Designing a minibinder against pyruvate ferredoxin oxidoreductase

Our target is pyruvate ferredoxin oxidoreductase from Gammaproteobacteria, possibly just one domain of it.

Target sequence: MSQTQIEIRLSGSGGQGILLAGQILGDALTLERKRIAQSQSYEPTSRGGLSRCDLVAGTKATDYPLASALDYLVILDRIALHASDDILKTNTLVVIDMSAAEGKDAENGKTRALPLLDTARACNDIRSANIVALGALVELSGVCRADTLVAAICAGAPAKLVKSMLKAVEAGQNLVRA

The site is an exposed strand with neighbouring loops and helices, and the binder is a 71-residue miniprotein.

Starting binder: MSDIEEFEVKEGEDYVEAKVKVRDEEGLSVELRIRGPPYDLEEVVRAMRESLGEFREEFRKMQEDYRRRRR

This is the structural model for those sequences.
Amino acid sequence: MSQTQIEIRLSGSGGQGILLAGQILGDALTLERKRIAQSQSYEPTSRGGLSRCDLVAGTKATDYPLASALDYLVILDRIALHASDDILKTNTLVVIDMSAAEGKDAENGKTRALPLLDTARACNDIRSANIVALGALVELSGVCRADTLVAAICAGAPAKLVKSMLKAVEAGQNLVRA
Amino acid sequence: MSDIEEFEVKEGEDYVEAKVKVRDEEGLSVELRIRGPPYDLEEVVRAMRESLGEFREEFRKMQEDYRRRRR
Repeated sequence: MSQTQIEIRLSGSGGQGILLAGQILGDALTLERKRIAQSQSYEPTSRGGLSRCDLVAGTKATDYPLASALDYLVILDRIALHASDDILKTNTLVVIDMSAAEGKDAENGKTRALPLLDTARACNDIRSANIVALGALVELSGVCRADTLVAAICAGAPAKLVKSMLKAVEAGQNLVRA
Repeated sequence: MSDIEEFEVKEGEDYVEAKVKVRDEEGLSVELRIRGPPYDLEEVVRAMRESLGEFREEFRKMQEDYRRRRR
């Protein structure tokens, strides 16, 4: 059964690079010739507010850039834990950092609690947890090809960060490979 | 929705993109982007205009959620 539209949310706190991860995933989907409606939001707080990026993608016109029924959800911080509850489906695939997960949320759908922040630390860059999450998401979902994600990073990420981001993608993939 | 800070259209070889930035007095910020094939500029612009009409309700919900967490 082909899906005509895919709805994705990346979410966390300010400073976790949610907007950059969203840009990279959007660029990867664009390289695969998807039509993309995308939104990103940022809260101006001194201690990091809710940050999120929605991507709505398909082969048909996608007119509205906010998700209304998620296929995929990434959560990097506790501030985002319940921010998307009203648009979850029973089959939404959730990738959440272990530090943000609560036991009851693991019972609400397909949830993969992963050590995203710890994995980024092991790659010597805690700031790359967003990209670890993208690697895990793409491996679990196939929302884009892994080599397309790599191409989007190489073309769109700050040049001095590309090598660390590619390590983070591979690390994220490895978290979920059998 | 208090202010539209920017409405941009970008044309490239691989895609066209309409982009809108919206920000309120408290600094809550949202950016919307719609991308389509290069030959489809009119449709991309029309889709963005229609999206802004629908976005009004969602932006109010975001403002309410932000205010609730801030208090």

The binder's third strand pairs through its backbone with target Ile36, Gln38, Gln40 and Tyr42, while its helix lies along target Asp63 to Leu66. Every structure and binding outcome here is a model's prediction, and none comes from an experiment. Each variant makes changes to the baseline, the best binder so far.

Variant 1. Is Gly36Tyr/Ala47Lys bad news for binding? Gly36 has no lasting contact, and Ala47 rests against target Asp63. Result: No, the prediction is good news, and this becomes the baseline. Tyr36 meets target Arg35 and hydrogen-bonds to target Asp63, with which Lys47 forms a salt bridge. Giving that acid polar partners probably helps, though neither change is isolated.

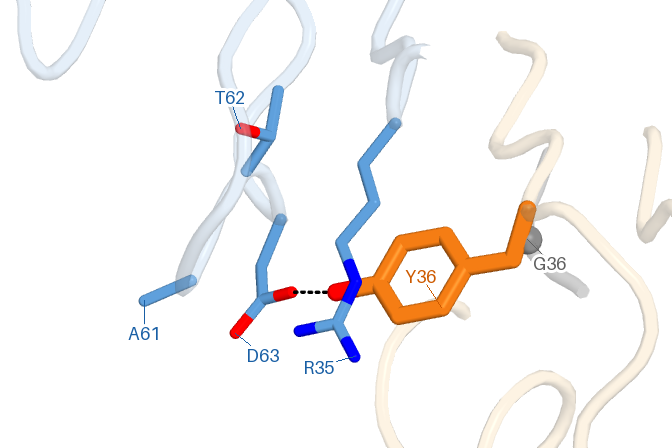
Gly36Tyr, with the old residue gray, the new one orange, and target Arg35, Ala61, Thr62 and Asp63 blue. Dashes in these pictures mark polar contacts in a single prediction; the text follows the consensus of the predictions, so the two can differ.

Variant 2. Does Ile34Arg/Glu58Asp tend to improve or spoil binding? Ile34 touches target Asp63, and Glu58 touches target Leu66. Result: It tends to spoil predicted binding. Arg34 pairs with target Asp63 and Asp58 hydrogen-bonds to target Tyr64, but binder Pro37 and Tyr66 lose contacts. The new polar bonds may come at the expense of fit elsewhere.

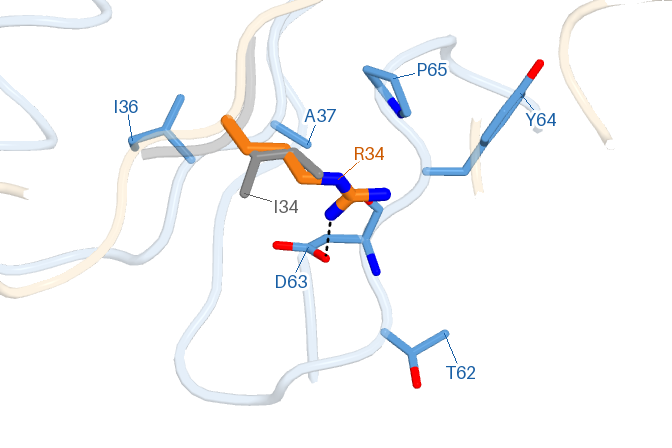
Ile34Arg with target Ala37, Asp63 and Pro65.

Variant 3. Does Ser51Ala/Phe55Leu hold the target more firmly than the baseline does? Ser51 hydrogen-bonds to the backbone of target Asp63, and Phe55 leans on target Leu66. Result: Yes, more firmly in the model, and both changes carry forward. Ala51 nestles against target Tyr64, Pro65 and Leu66, while Leu55 only grazes that leucine. Binder Leu32 and Ile34 also gain contacts there, suggesting that smaller side chains let this largely nonpolar loop settle closer.

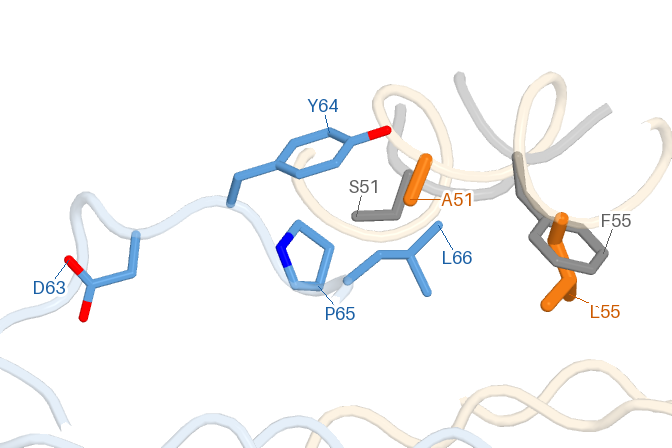
Ser51Ala/Phe55Leu with target Asp63 through Leu66.

Variant 4. True or false: Asp3Asn/Arg33Lys strengthens binding? Asp3 has no stable contact, and binder Arg33 pairs backbones with target Gln38. Result: False; predicted binding is essentially unchanged, so the baseline stays. Lys33 keeps the same hydrogen bond, which needs no particular side chain, and Asn3 remains uninvolved.

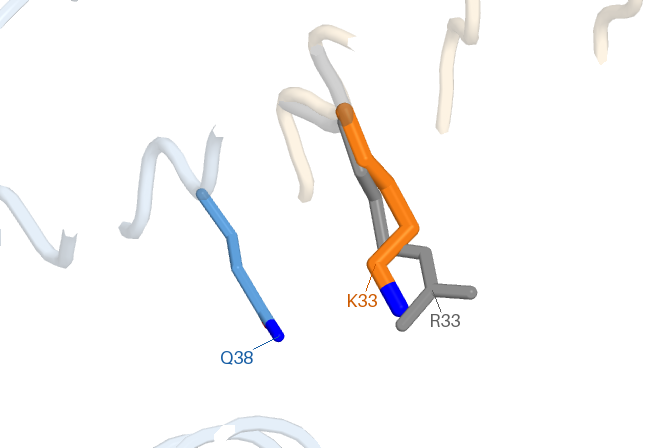
Arg33Lys with target Gln38.

Variant 5. Is Ser2Lys/Val30Thr bad news? Ser2 makes no regular contact, while Val30 sits against target Ser41. Result: Yes, very bad news for predicted binding. Thr30 hydrogen-bonds to that serine, but binder Leu32 and Ile34 lose target Leu66 and Pro65, respectively. Threonine resembles valine in shape, so the cost may lie in taking its hydroxyl out of water.

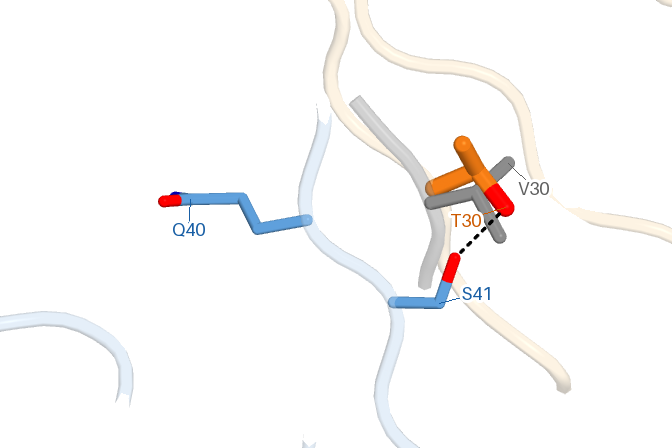
Val30Thr with target Gln40 and Ser41.

Variant 6. Does Val45Ile/Glu58Gln improve or spoil binding? Val45 does not engage the target, and Glu58 forms a salt bridge with target Arg52. Result: It seems to do neither in the model, and the baseline stands. Gln58 only brushes target Arg52 and Leu66, so the bridge appears dispensable.

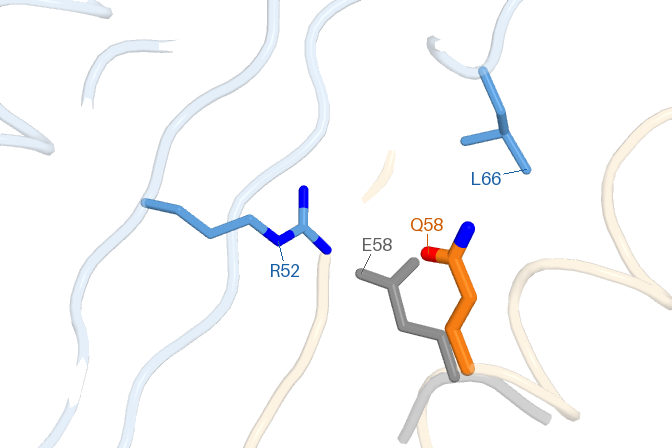
Glu58Gln with target Arg52 and Leu66.

Variant 7. Does Val30Thr/Arg33Lys leave the target more firmly bound? The old residues meet target Ser41 and the backbone of target Gln38, respectively. Result: No, far less firmly, by prediction. Both contacts survive, but binder Leu28 and Leu32 lose some packing. Since Arg33Lys is tolerated in variant 4, Val30Thr is the likely cause.

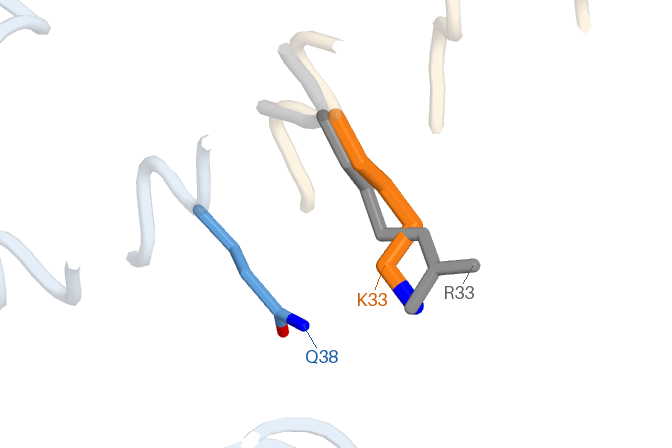
Arg33Lys beside target Gln38.

Variant 8. True or false: Arg35Val/Arg70Asn strengthens binding? Binder Arg35 forms a salt bridge with target Asp27, hydrogen-bonds to target Thr30 and pairs backbones with target Ile36. Arg70 touches target Arg47. Result: False; computed binding gets much weaker. Val35 keeps the backbone pairing but loses both side-chain bonds, and Asn70 disengages. Binder Arg33 takes over the salt bridge, apparently without making up the loss.

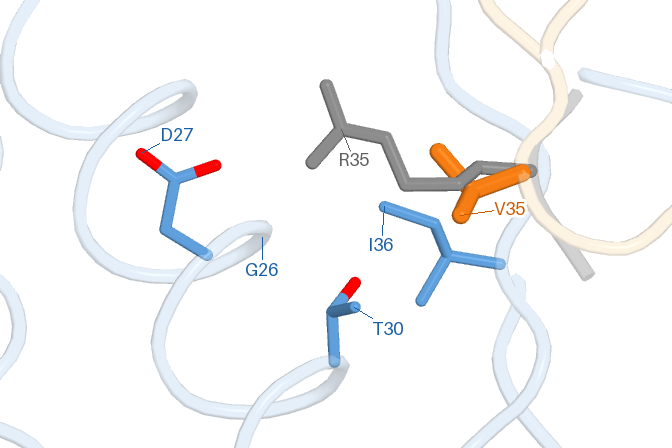
Arg35Val with target Asp27, Thr30 and Ile36.

Variant 9. Is Val30Thr/Arg70Gln bad news? Val30 lies on target Ser41, and Arg70 on target Arg47. Result: Yes, predicted binding falls sharply. Thr30 hardly reaches target Gln40 and Ser41, and Gln70 has no lasting partner. Three large losses now share Val30Thr, which suggests that this position needs a nonpolar side chain.

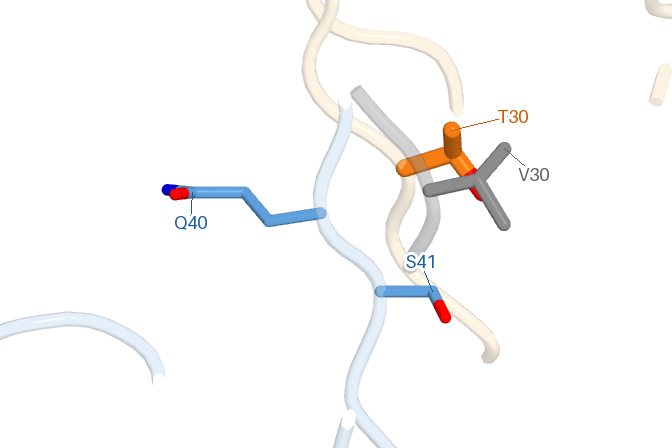
Val30Thr beside target Gln40 and Ser41.

Variant 10. Does Arg35Gln/Ala51Ile improve or spoil binding? Binder Arg35 engages target Asp27, Thr30 and Ile36, while Ala51 fits against target Tyr64 through Leu66. Result: It spoils predicted binding badly. The model cannot place the binder reliably, so contacts cannot explain the loss. A missing charge and crowding at the loop are both plausible.

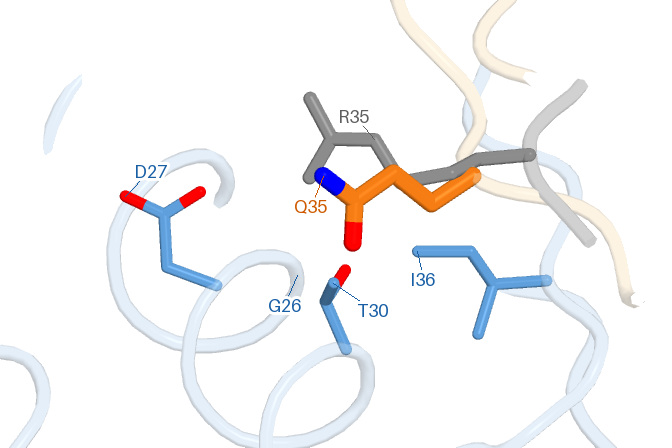
Arg35Gln, laid onto the baseline's pose, with target Asp27, Thr30 and Ile36.

Variant 11. Does Glu31Lys/Ile34Asp hold the target more firmly? Glu31 lies against target Gln40 and pairs with its backbone, and Ile34 touches target Pro65. Result: No, far less firmly in the model. Lys31 keeps its contacts and Asp34 forms a salt bridge with target Arg35, but the binder's own Arg35 loses its bonds to target Asp27 and Thr30. A charge beside the nonpolar proline may unsettle the strand, though the charge reversal could also matter.

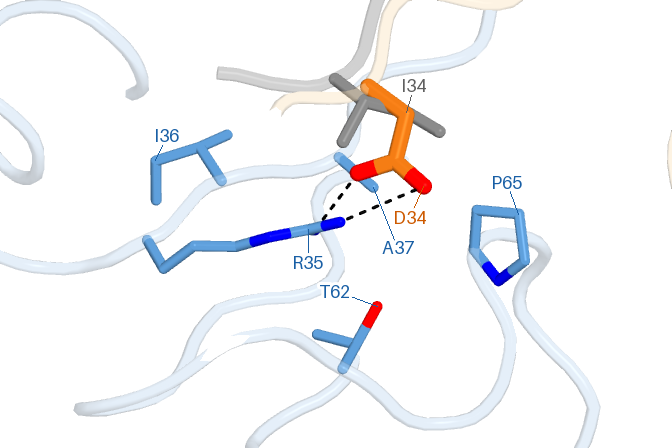
Ile34Asp with target Arg35, Ala37 and Pro65.

Variant 12. True or false: Leu32Phe/Arg33Tyr strengthens binding? Leu32 sits among target Ser39, Pro65 and Leu66, and binder Arg33 pairs with target Gln38. Result: False; predicted binding gets weaker. Phe32 keeps the same neighbours and Tyr33 adds a hydrogen bond to that glutamine, yet binder Glu31 and Ile34 lose packing. One or both rings may be too bulky.

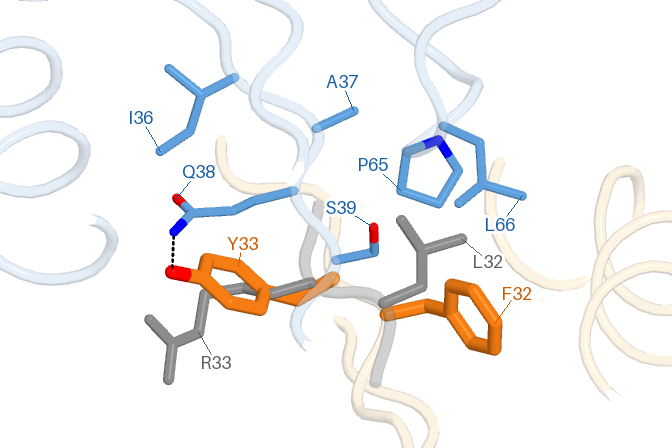
Leu32Phe/Arg33Tyr with target Gln38, Ser39, Pro65 and Leu66.

Variant 13. Is Glu31Asp/Arg33Leu bad news? The old residues pair backbones with target Gln40 and Gln38, respectively. Result: Yes, the predicted loss is large. Both pairings persist and Asp31 adds a hydrogen bond, but binder Leu32 and Ile34 slip off target Leu66 and Pro65, respectively. Aspartate suits strands poorly, which might contribute.

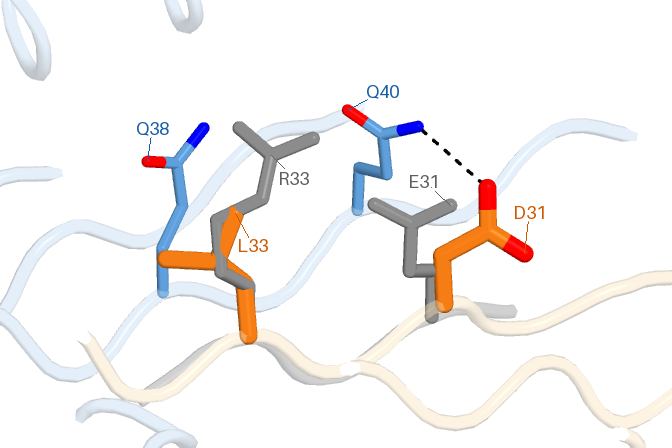
Glu31Asp/Arg33Leu with target Gln38 and Gln40.

Variant 14. Does Glu31Lys/Glu43Leu improve or spoil binding? Glu31 rests on target Gln40, and binder Glu43 on target Ala61. Result: It tends to spoil modelled binding. Lys31 retains only its backbone bond, and Leu43 makes no lasting contact. Lost packing at either position could be responsible.

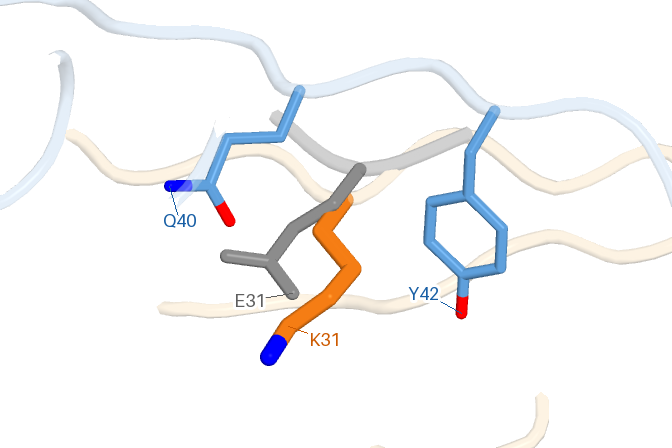
Glu31Lys with target Gln40 and Tyr42.

Variant 15. Does Arg35Pro/Pro37Thr leave the target more firmly bound? Binder Arg35 holds target Asp27, Thr30 and Ile36, and Pro37 touches target Arg33 and Arg35. Result: No, much less firmly, as computed. The binder adopts a different pose, with Pro35 just grazing target Arg33 and Thr37 disengaged. Proline lacks both the charge and a backbone amide hydrogen, so it probably disrupts strand pairing as well as the salt bridge.

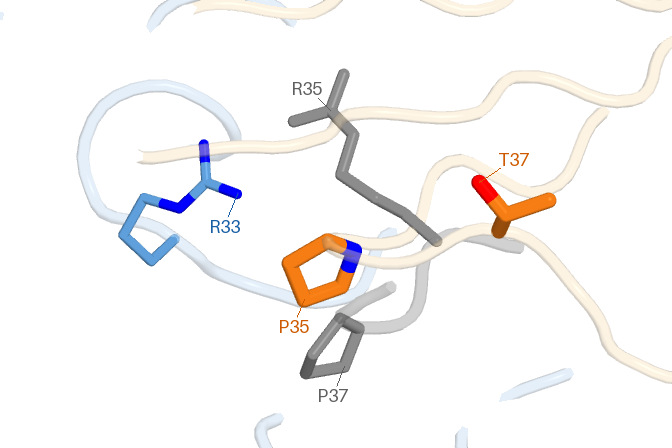
Arg35Pro/Pro37Thr with target Arg33, the old binder laid onto the new pose.

Variant 16. True or false: Leu32His/Arg35Tyr strengthens binding? Leu32 touches target Ser39, Pro65 and Leu66, and binder Arg35 bonds to target Asp27, Thr30 and Ile36. Result: False; predicted binding gets far weaker. His32 hydrogen-bonds to target Ser39 but leaves target Leu66. Tyr35 still lies on target Thr30 and Ile36, without arginine's side-chain bonds. Added polarity at the first position and lost charge at the second may both hurt.

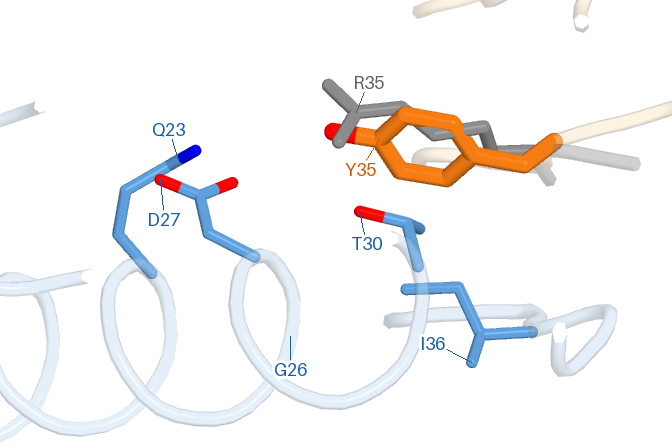
Arg35Tyr with target Asp27, Thr30 and Ile36.

Variant 17. Is Tyr66Trp/Arg70Asn bad news? Tyr66 touches target Glu43, Pro44 and Arg47, and Arg70 also meets that arginine. Result: No, the prediction is neither good nor bad, and the baseline stays. Trp66 keeps target Glu43 and Pro44, while both contacts with target Arg47 vanish, apparently at little cost. This points to Arg35Val as the trouble in variant 8.

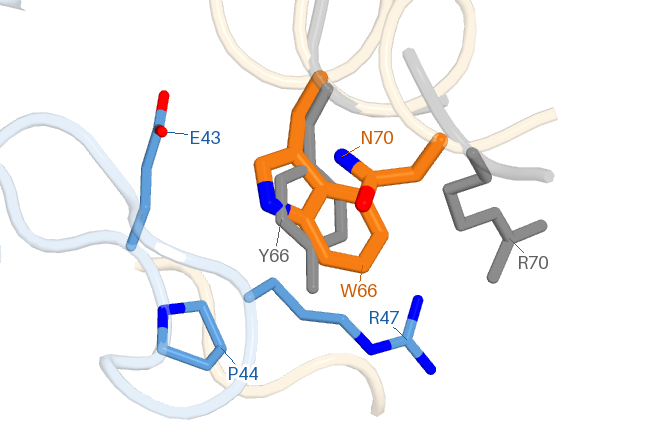
Tyr66Trp/Arg70Asn with target Glu43, Pro44 and Arg47.

Variant 18. Does Glu26Arg/Arg33Gln improve or spoil binding? Glu26 skims target Pro44, and binder Arg33 pairs with target Gln38. Result: It is predicted to do neither, and is not kept. Both new residues behave like the old ones. Binder Arg35 trades target Thr30 for target Gln38 but retains its salt bridge, suggesting that the threonine contact is replaceable.

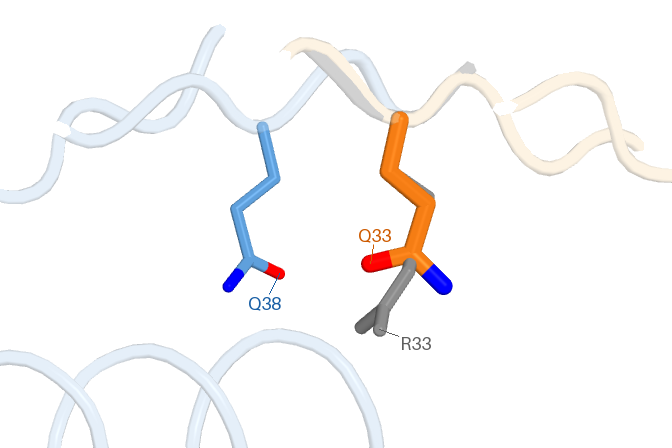
Arg33Gln with target Gln38.

The best design overall is variant 3, which carries Gly36Tyr/Ala47Lys/Ser51Ala/Phe55Leu. It is predicted to bind better than the starting design, and its interface is modelled with confidence.

Final binder: MSDIEEFEVKEGEDYVEAKVKVRDEEGLSVELRIRYPPYDLEEVVRKMREALGELREEFRKMQEDYRRRRR

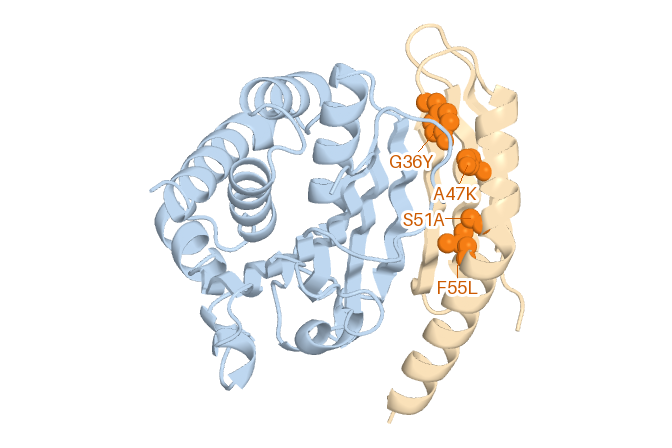
The final complex, with the target pale blue, the binder pale orange and the changed side chains as orange spheres.

What, then, does this target want? The predictions favor a binder strand paired with target Ile36 through Tyr42, with arginine at binder position 35 reaching target Asp27. They favor nonpolar side chains at binder positions 30, 32 and 34: valine against target Ser41, then leucine and isoleucine by target Pro65. Around the target loop from Ala61 to Leu66, they favor binder Tyr36 with Lys47, which finally hydrogen-bond to its backbone, and compact Ala51 with Leu55. Each of those gains belongs to a pair of changes.

There is latitude in the binder for lysine or glutamine at 33, glutamine at 58, tryptophan at 66 and asparagine at 70. The predictions argue most clearly against replacing binder Arg35 or putting threonine at 30. Less certainly, because the changes come in pairs, they discourage replacing binder Glu31, placing a charge at 34, or adding a ring at 32 or bulk at 51. On this surface, a new hydrogen bond or salt bridge seldom seems to repay the packing it disturbs.